# Design review: a minibinder against serine/threonine-protein phosphatase 2

A tryptophan stood out at this site on serine/threonine-protein phosphatase 2, offering a broad aromatic surface amid an arginine-bearing helix and histidine-containing loops. The binder was a helical miniprotein of 68 residues. All structures were predicted, and every binding outcome was computed from them rather than measured.

Target sequence: MLSSLLKRFNRPAAFSTPDPNTPVCIIGDVHGCIAQLEKMLFQVPQDHRVILVGDYVDRGEHSAEVLRLVSERSDFTCLKGNHEQMLLKFLNDPTSHGPRWLRYGGLQTLSSFGVRGVRSEMNDAELQDCRDRLEDVMGQDMRRWLEQLPTSDLSGNVLVTHAGADPNVPVDQQKEETLIWGHPSFQKSDRSDGVWVVHGHTIVDAPSAKRGRIAVDTGAFATGTLSAVCLDGSEPRFVSVAH

Starting binder: MFEEELEELLEKMMEKGLNLYEMEDKLEEFFKENGFEKEYQDYLENSPDPDSWESLEKFLKKFIKEHE

Computed backbone of the complex, before any changes:
């Protein structure tokens, strides 16, 4: 019975080769892995536009450095991940959102910004003080950059999101929360419109392209491996770098 | 019954359009009320990606099988 709620039967859809309007390199969840990100960017072909799927912060050690790097590159398309949303929720209302964010790896983000003396079990006053210190060091330009992150990028037959898409909803009608947090049918029902969805969020052992989905999150913060896919109208080409 | 009650809870939350972030409090309460608070907290703390549908589904399938 549980699986019937989360399961969908779907007819196989025909998928042409992923063919964006211009060559792209789509990089999976970084989670503070600055060394792997720098290695990956060195390997990106010069004629490829860089898209990052989100989750720049939390879990890994160098979130502040990752944010500074990607936010200074106006040639990058940086999508919003659920960890950027959690960070913004903490900044806006730390007592309501702080405990969950800290459990999901926010302590590492705080540390990367030099906010010390924090614990996963802080009271309301401590959470508010922690938020104030983070906001001061992060600065308003970075906060605005995070607030303005797009949730998708569509090019040719390729849709890039952080967490996939609802397979039964047209690409231009997707809810932002679906694109950031995922949808239970995403892995179970194929899209019928021939659009490939490139995504992170769900950790996979190796990047893959199948049945309209391209998964690029190889869990860099835990495995040491950051992965990407390059798309130029030919067969997808996967790139992985180790720390 | 646990599986059926959980499925009904999930259906209600999805009908409201909640994402996993919004659902977490309700899931925590459900597991607590059924005597499994520790198991749910262990999942949240030890999973590499507890904020995905795929991770949650894997946990729920394993949990139900182990507690049949």
């Amino acid at each position: 019975m549980l699986s019937s709620l989360l399961k969908r039967f779907n007819r196989p859809a025909a998928f042409s080769t992923p063919d964006p309007n211009t060559p792209v390199c789509i990089i999976g969840d970084v989670h503070g892995c600055i060394a792997q990100l720098e290695k990956m960017l060195f390997q990106v072909p010069q004629d490829h536009r860089v898209i990052l799927v989100g989750d720049y912060v939390d879990r890994g050690e160098h979130s502040a450095e990752v944010l500074r790097l990607v936010s200074e590159r106006s040639d990058f398309t940086c999508l919003k991940g659920n960890h950027e949303q959690m960070l913004l929720k903490f900044l806006n209302d730390p007592t309501s959102h702080g405990p969950r964010w800290l459990r999901y790896g926010g302590l590492q983000t705080l540390s990367s910004f030099g906010v010390r003396g924090v614990r996963s079990e802080m009271n309301d006053a401590e959470l508010q003080d922690c938020r104030d210190r983070l906001e001061d060091v992060m600065g308003q330009d970075m906060r605005r950059w995070l607030e303005q992150l797009p949730t998708s990028d569509l090019s040719g037959n390729v849709l890039v999101t952080h967490a996939g898409a609802d397979p039964n909803v047209p690409v231009d009608q997707q809810k932002e929360e679906t694109l950031i947090w995922g949808h239970p049918s995403f892995q179970k029902s194929d899209r019928s419109d021939g659009v490939w969805v490139v995504h992170g969020h769900t950790i996979v052992d190796a990047p893959s392209a199948k049945r309209g989905r391209i998964a690029v999150d190889t869990g860099a913060f835990a495995t040491g491996t950051l992965s990407a896919v390059c798309l130029d109208g030919s067969e997808p080409r996967f790139v992985s770098v180790a720390h | 019954m646990f599986e059926e009650e959980l499925e009904e809870l999930l259906e209600k939350m999805m009908e409201k359009g909640l994402n996993l972030y919004e659902m977490e409090d309700k899931l925590e309460e459900f597991f607590k009320e059924n005597g499994f608070e520790k198991e749910y907290q262990d999942y949240l703390e030890n999973s590499p990606d507890p904020d995905s549908w795929e991770s949650l589904e894997k946990f729920l399938k394993k949990f139900i099988k182990e507690h049949e």

In the starting model, binder N19, Y21 and D51 lay against that tryptophan, W181. Binder E24 and D25 paired with target R100, while binder W53 covered target G182, H183 and P184. Each trial modified the reference, meaning the best design up to that point.

## Trial 1

Y21F+I64W likely made the binder looser than the reference, according to the prediction. In binder helix 2, Y21 had rested against target M86, K89, R100 and W181 and hydrogen-bonded to H97, whereas binder I64 had no consistent target contact. Phenylalanine removed the hydroxyl and tryptophan added bulk to helix 4. The variant could not be placed reliably, so either might have been responsible.

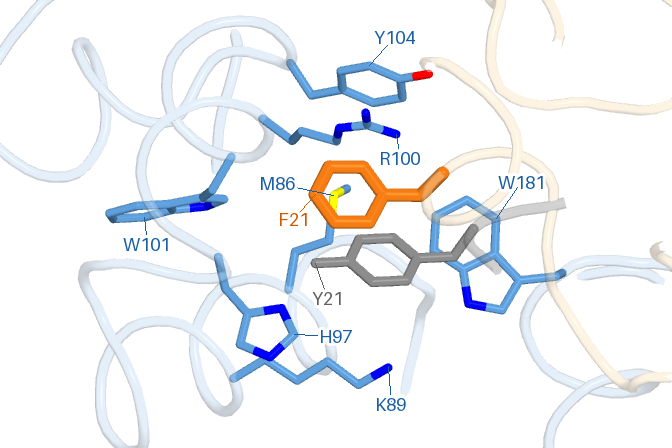
Y21F is shown near target M86, H97 and W181, with the old side chain gray, the new one orange and target residues blue. The close-ups each come from a single predicted structure, whose polar contacts are dashed; the text follows the consensus of the predictions, so the two can differ.

## Trial 2

With N19T+D51Q+E54Q, the binder's predicted affinity rose sharply, and this became the reference. In the loop before helix 4, Q51 kept the hydrogen bond to target N82, gave up the one to H83 and reached M86. Binder T19 added target E177 to its W181 contact, while binder Q54 retained only packing against target T202. Binder E28 also gained a salt bridge to target R103. Glutamine's extra length may have suited position 51, but no mutation was tested alone.

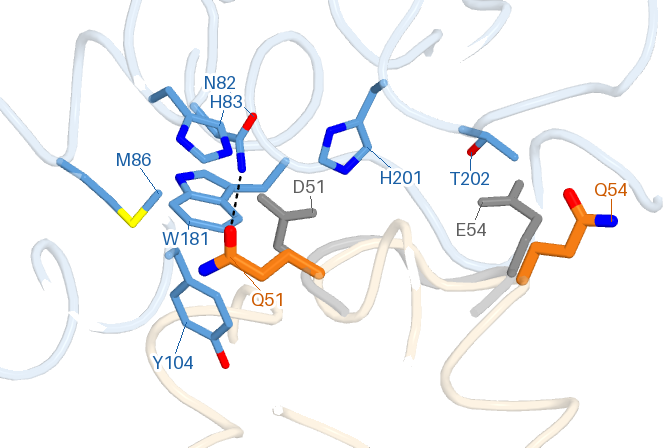
D51Q and E54Q are shown with target N82, H83, M86 and T202.

## Trial 3

I judged Y21F+E24D+Q51M a heavy loser for predicted binding. Binder M51 preserved glutamine's packing but could not replace its hydrogen bond to target N82. Binder F21 lost target H97 and K89, and the shorter D24 held target R100 but no longer reached R103. The combined loss of polar contacts was a plausible cause.

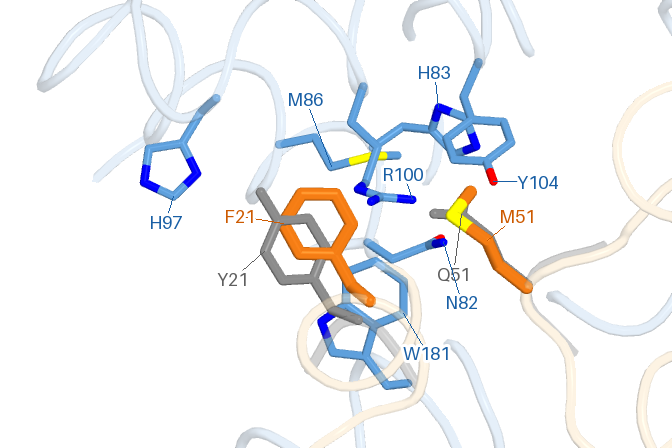
Q51M and Y21F are shown with target N82, M86, H97 and W181.

## Trial 4

The binder bearing L20P+Q41E+S52T+W53F was predicted to stick better than the reference, and replaced it. P20 settled against target W181, which leucine had only grazed; proline is often comfortable at the start of a helix. Position 52 shifted from target T202 to H201, and F53 covered the same target loop as tryptophan had. Binder E41 made no lasting contact, while binder P48 gained contacts with target R59 and I203. The gain may have come from these small adjustments together.

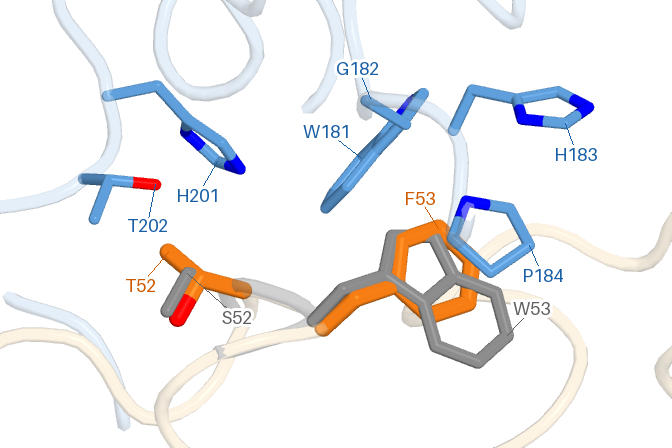
W53F and S52T are shown with target H183, P184, H201 and T202.

## Trial 5

The takeaway for Q51I+F53L was that predicted binding deteriorated severely. No dependable pose emerged. Branched, nonpolar isoleucine could not reproduce glutamine's hydrogen bond to target N82, and leucine offered no flat ring to target G182, H183 and P184. Either loss could have mattered.

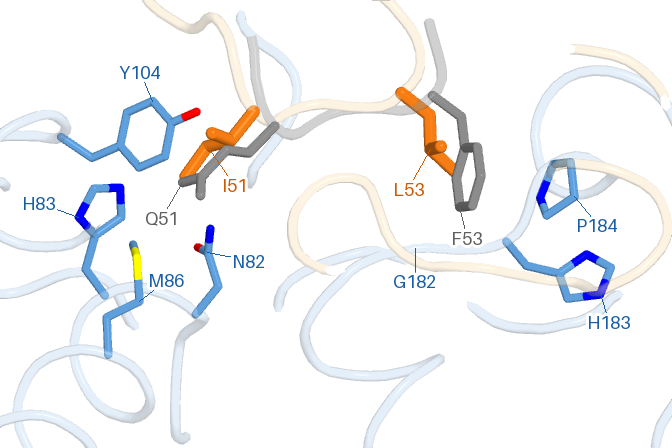
Q51I and F53L are shown with target N82, Y104, H183 and P184.

## Trial 6

Y21F+Q51E+Q54E left the modelled binder neither tighter nor looser, and the reference was kept. Binder E51 exchanged its bond to target N82 for a salt bridge with R59 and a hydrogen bond to H83. Binder E54 regained its hydrogen bond to target T202. Binder F21 lost the bond to target H97 but touched Y104. The tyrosine hydroxyl was thus dispensable in this combination, perhaps because the new polar contacts compensated.

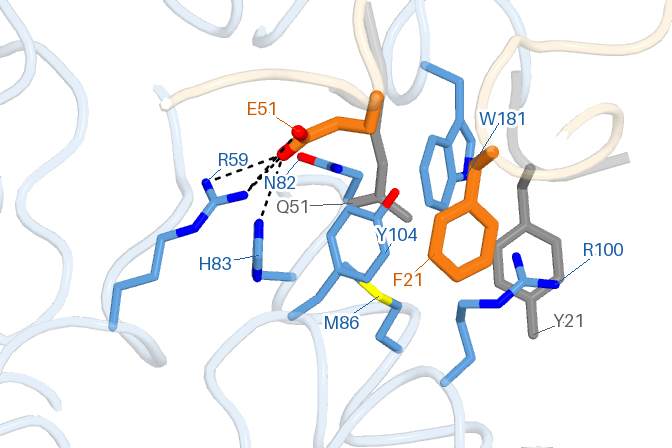
Q51E and Y21F are shown with target R59, H83, Y104 and W181.

## Trial 7

With T19L+Q54F+E57Q, expected affinity fell steeply. In binder helix 4, neutral Q57 gave up the salt bridge to target K188. Binder L19 and F54 added contacts with target E177 and Q187, respectively, yet binder P20 came off target W181 and binder Y21 left target M86 and K89. The added hydrophobic surface apparently did not repay those losses.

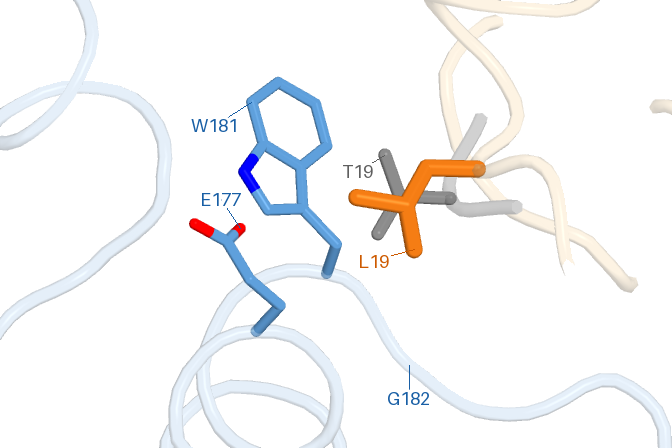
T19L is shown with target E177, W181 and G182.

## Trial 8

I rated Y21R+D49K+P50A+Q54R a major loser for computed binding. Binder D49 had hydrogen-bonded to the backbone of target I203, and binder P50 had leaned on target Y104. The variant had no trustworthy placement, so its contacts were unknown. It plausibly suffered from losing the ring at position 21 and bringing positive charge toward target K89 and R100.

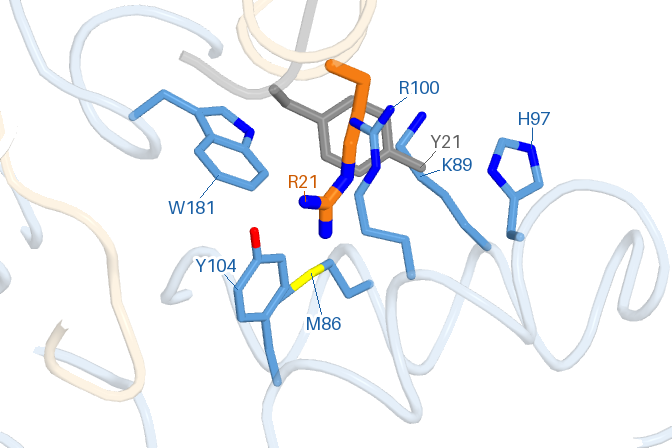
Y21R is laid onto the earlier design's pose beside target K89, H97, R100 and W181.

## Trial 9

The binder bearing L44V+F53E was predicted to stick far worse than the reference. E53 kept target P184 but lost G182 and H183, and binder M14, T19 and Y21 each shed packing. In helix 3, V44 actually engaged target R103 and Y104 more than leucine had. That made the exchange of a ring for a carboxylate, which is costly to bury, the likelier cause.

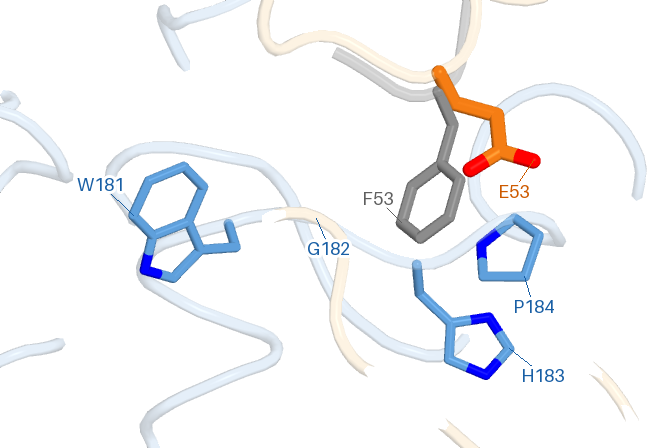
F53E is shown with target G182, H183 and P184.

## Trial 10

For Y21D+D25E+L44Y+F53L, the verdict was a large drop in predicted binding. The modelling settled on no convincing arrangement. The mutations removed the binder rings that had faced target W181 and P184, lengthened a partner of target R100 and enlarged position 44. Lost aromatic packing was a reasonable but unproven explanation.

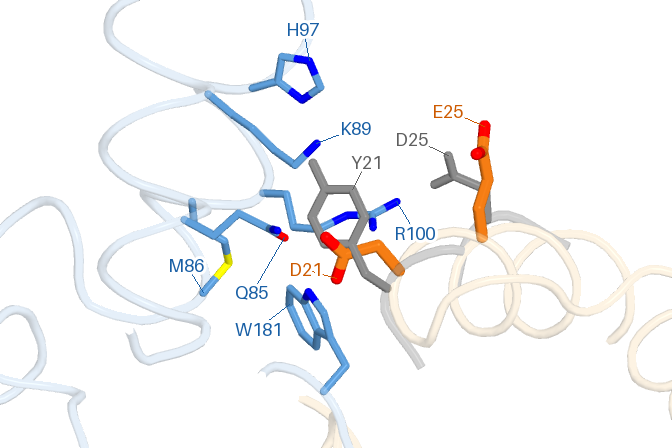
Y21D and D25E are laid onto the earlier design's pose near target K89, R100 and W181.

## Trial 11

E28D+D49F+F53I+E57A likely made the binder much looser than the reference, by computation. Binder E28 and E57 had formed salt bridges with target R103 and K188, and binder D49 had bonded to target I203. One acid was shortened and the others removed, along with the ring at position 53. With the pose uncertain, the damage could not be apportioned.

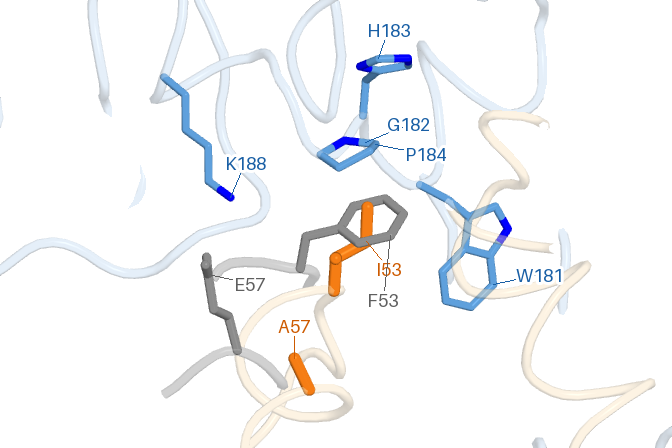
F53I and E57A are shown with target H183, P184 and K188.

## Trial 12

Once the binder carried D49P+T52S+E57H, its predicted affinity fell greatly, and no reliable complex emerged. Proline removed the side chain that had bonded to target I203 and may have distorted the binder loop. Serine trimmed the residue beside target H201, and mostly neutral histidine was probably a poor partner for target K188.

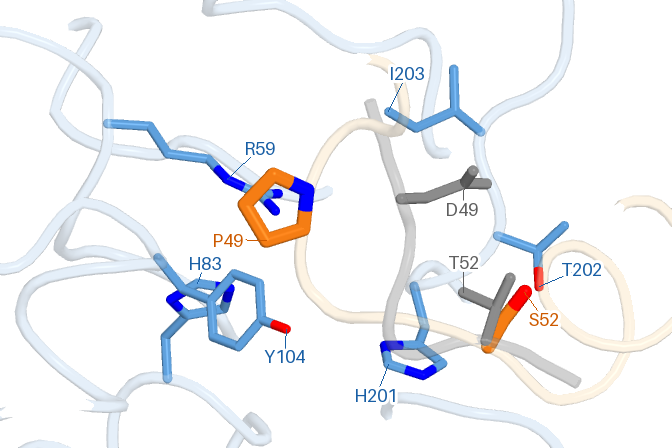
D49P and T52S are laid onto the earlier design's pose near target H201, T202 and I203.

## Trial 13

I counted M14Y+E45D a winner for predicted binding, and it became the reference. In helix 1, Y14 lay against target P184 as methionine had. In helix 3, D45 formed a salt bridge to target R103, where glutamate had made no stable contact. Binder E41 and L44 also engaged that arginine, while binder E24 and E28 released it. This handover from helix 2 to helix 3 may have helped, as may the new ring against proline.

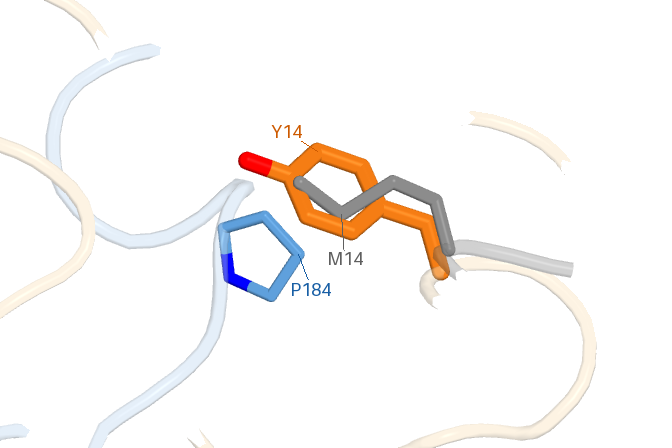
M14Y is shown with target P184.

## Trial 14

The binder bearing P20W+E24V+L44E was expected to stick much worse than the reference. V24 lost the salt bridge to target R100 and the hydrogen bond to Y104. Binder E44 bonded to target R103 and Y104, and binder W20 added packing, but binder T19 left target W181 and binder Y21 left target M86. The missing acid, crowding by tryptophan, or both may have outweighed the new contacts.

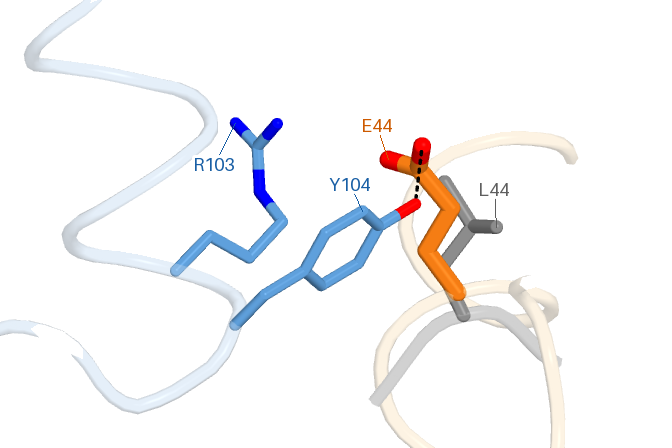
L44E is shown with target R103 and Y104.

## Trial 15

The upshot of P20Y+D45A+F53M+E57W was that computed binding deteriorated badly. The mutations removed acids that had paired with target R103 and K188, put more bulk beside W181 and replaced the ring facing H183 with a flexible chain. No credible pose was available to separate these effects.

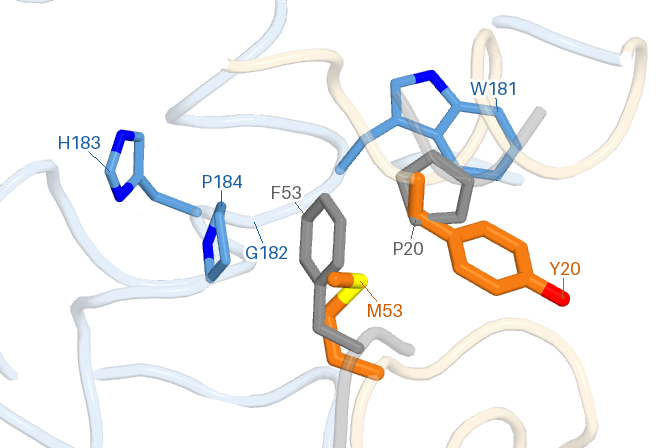
F53M and P20Y are shown with target W181, H183 and P184.

## The best design

The design from trial 13 was the best overall, with a confidently modelled interface and far better predicted binding than the start. It carried M14Y+N19T+L20P+Q41E+E45D+D51Q+S52T+W53F+E54Q.

Final binder: MFEEELEELLEKMYEKGLTPYEMEDKLEEFFKENGFEKEYEDYLDNSPDPQTFQSLEKFLKKFIKEHE

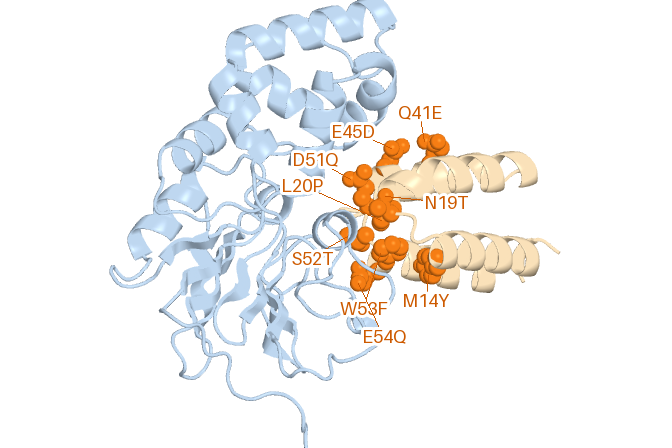
The whole final complex is shown with the target pale blue, the binder pale orange and side chains that differ from the start as orange spheres.

## What the target wanted

Mutations always came in groups, so the preferences at single positions remained inferences. The predictions favored aromatic rings at binder positions 21, against target M86 and W181, and 53, against target G182, H183 and P184. At binder position 51 they favored a long polar side chain, either glutamine toward target N82 or glutamate toward R59 and H83. Compact T19 and P20 completed the binder's packing around target W181, and binder Y14 met target P184.

Around that center, the predictions favored acids: binder E24 and D25 for target R100, binder E41 and D45 for target R103, binder E57 for target K188, and binder D49 for the backbone of target I203. They disfavored binders with a nonaromatic residue at 21 or 53, a hydrophobic one at 51, a bulky ring at 20, or a replacement for E24, D49 or E57.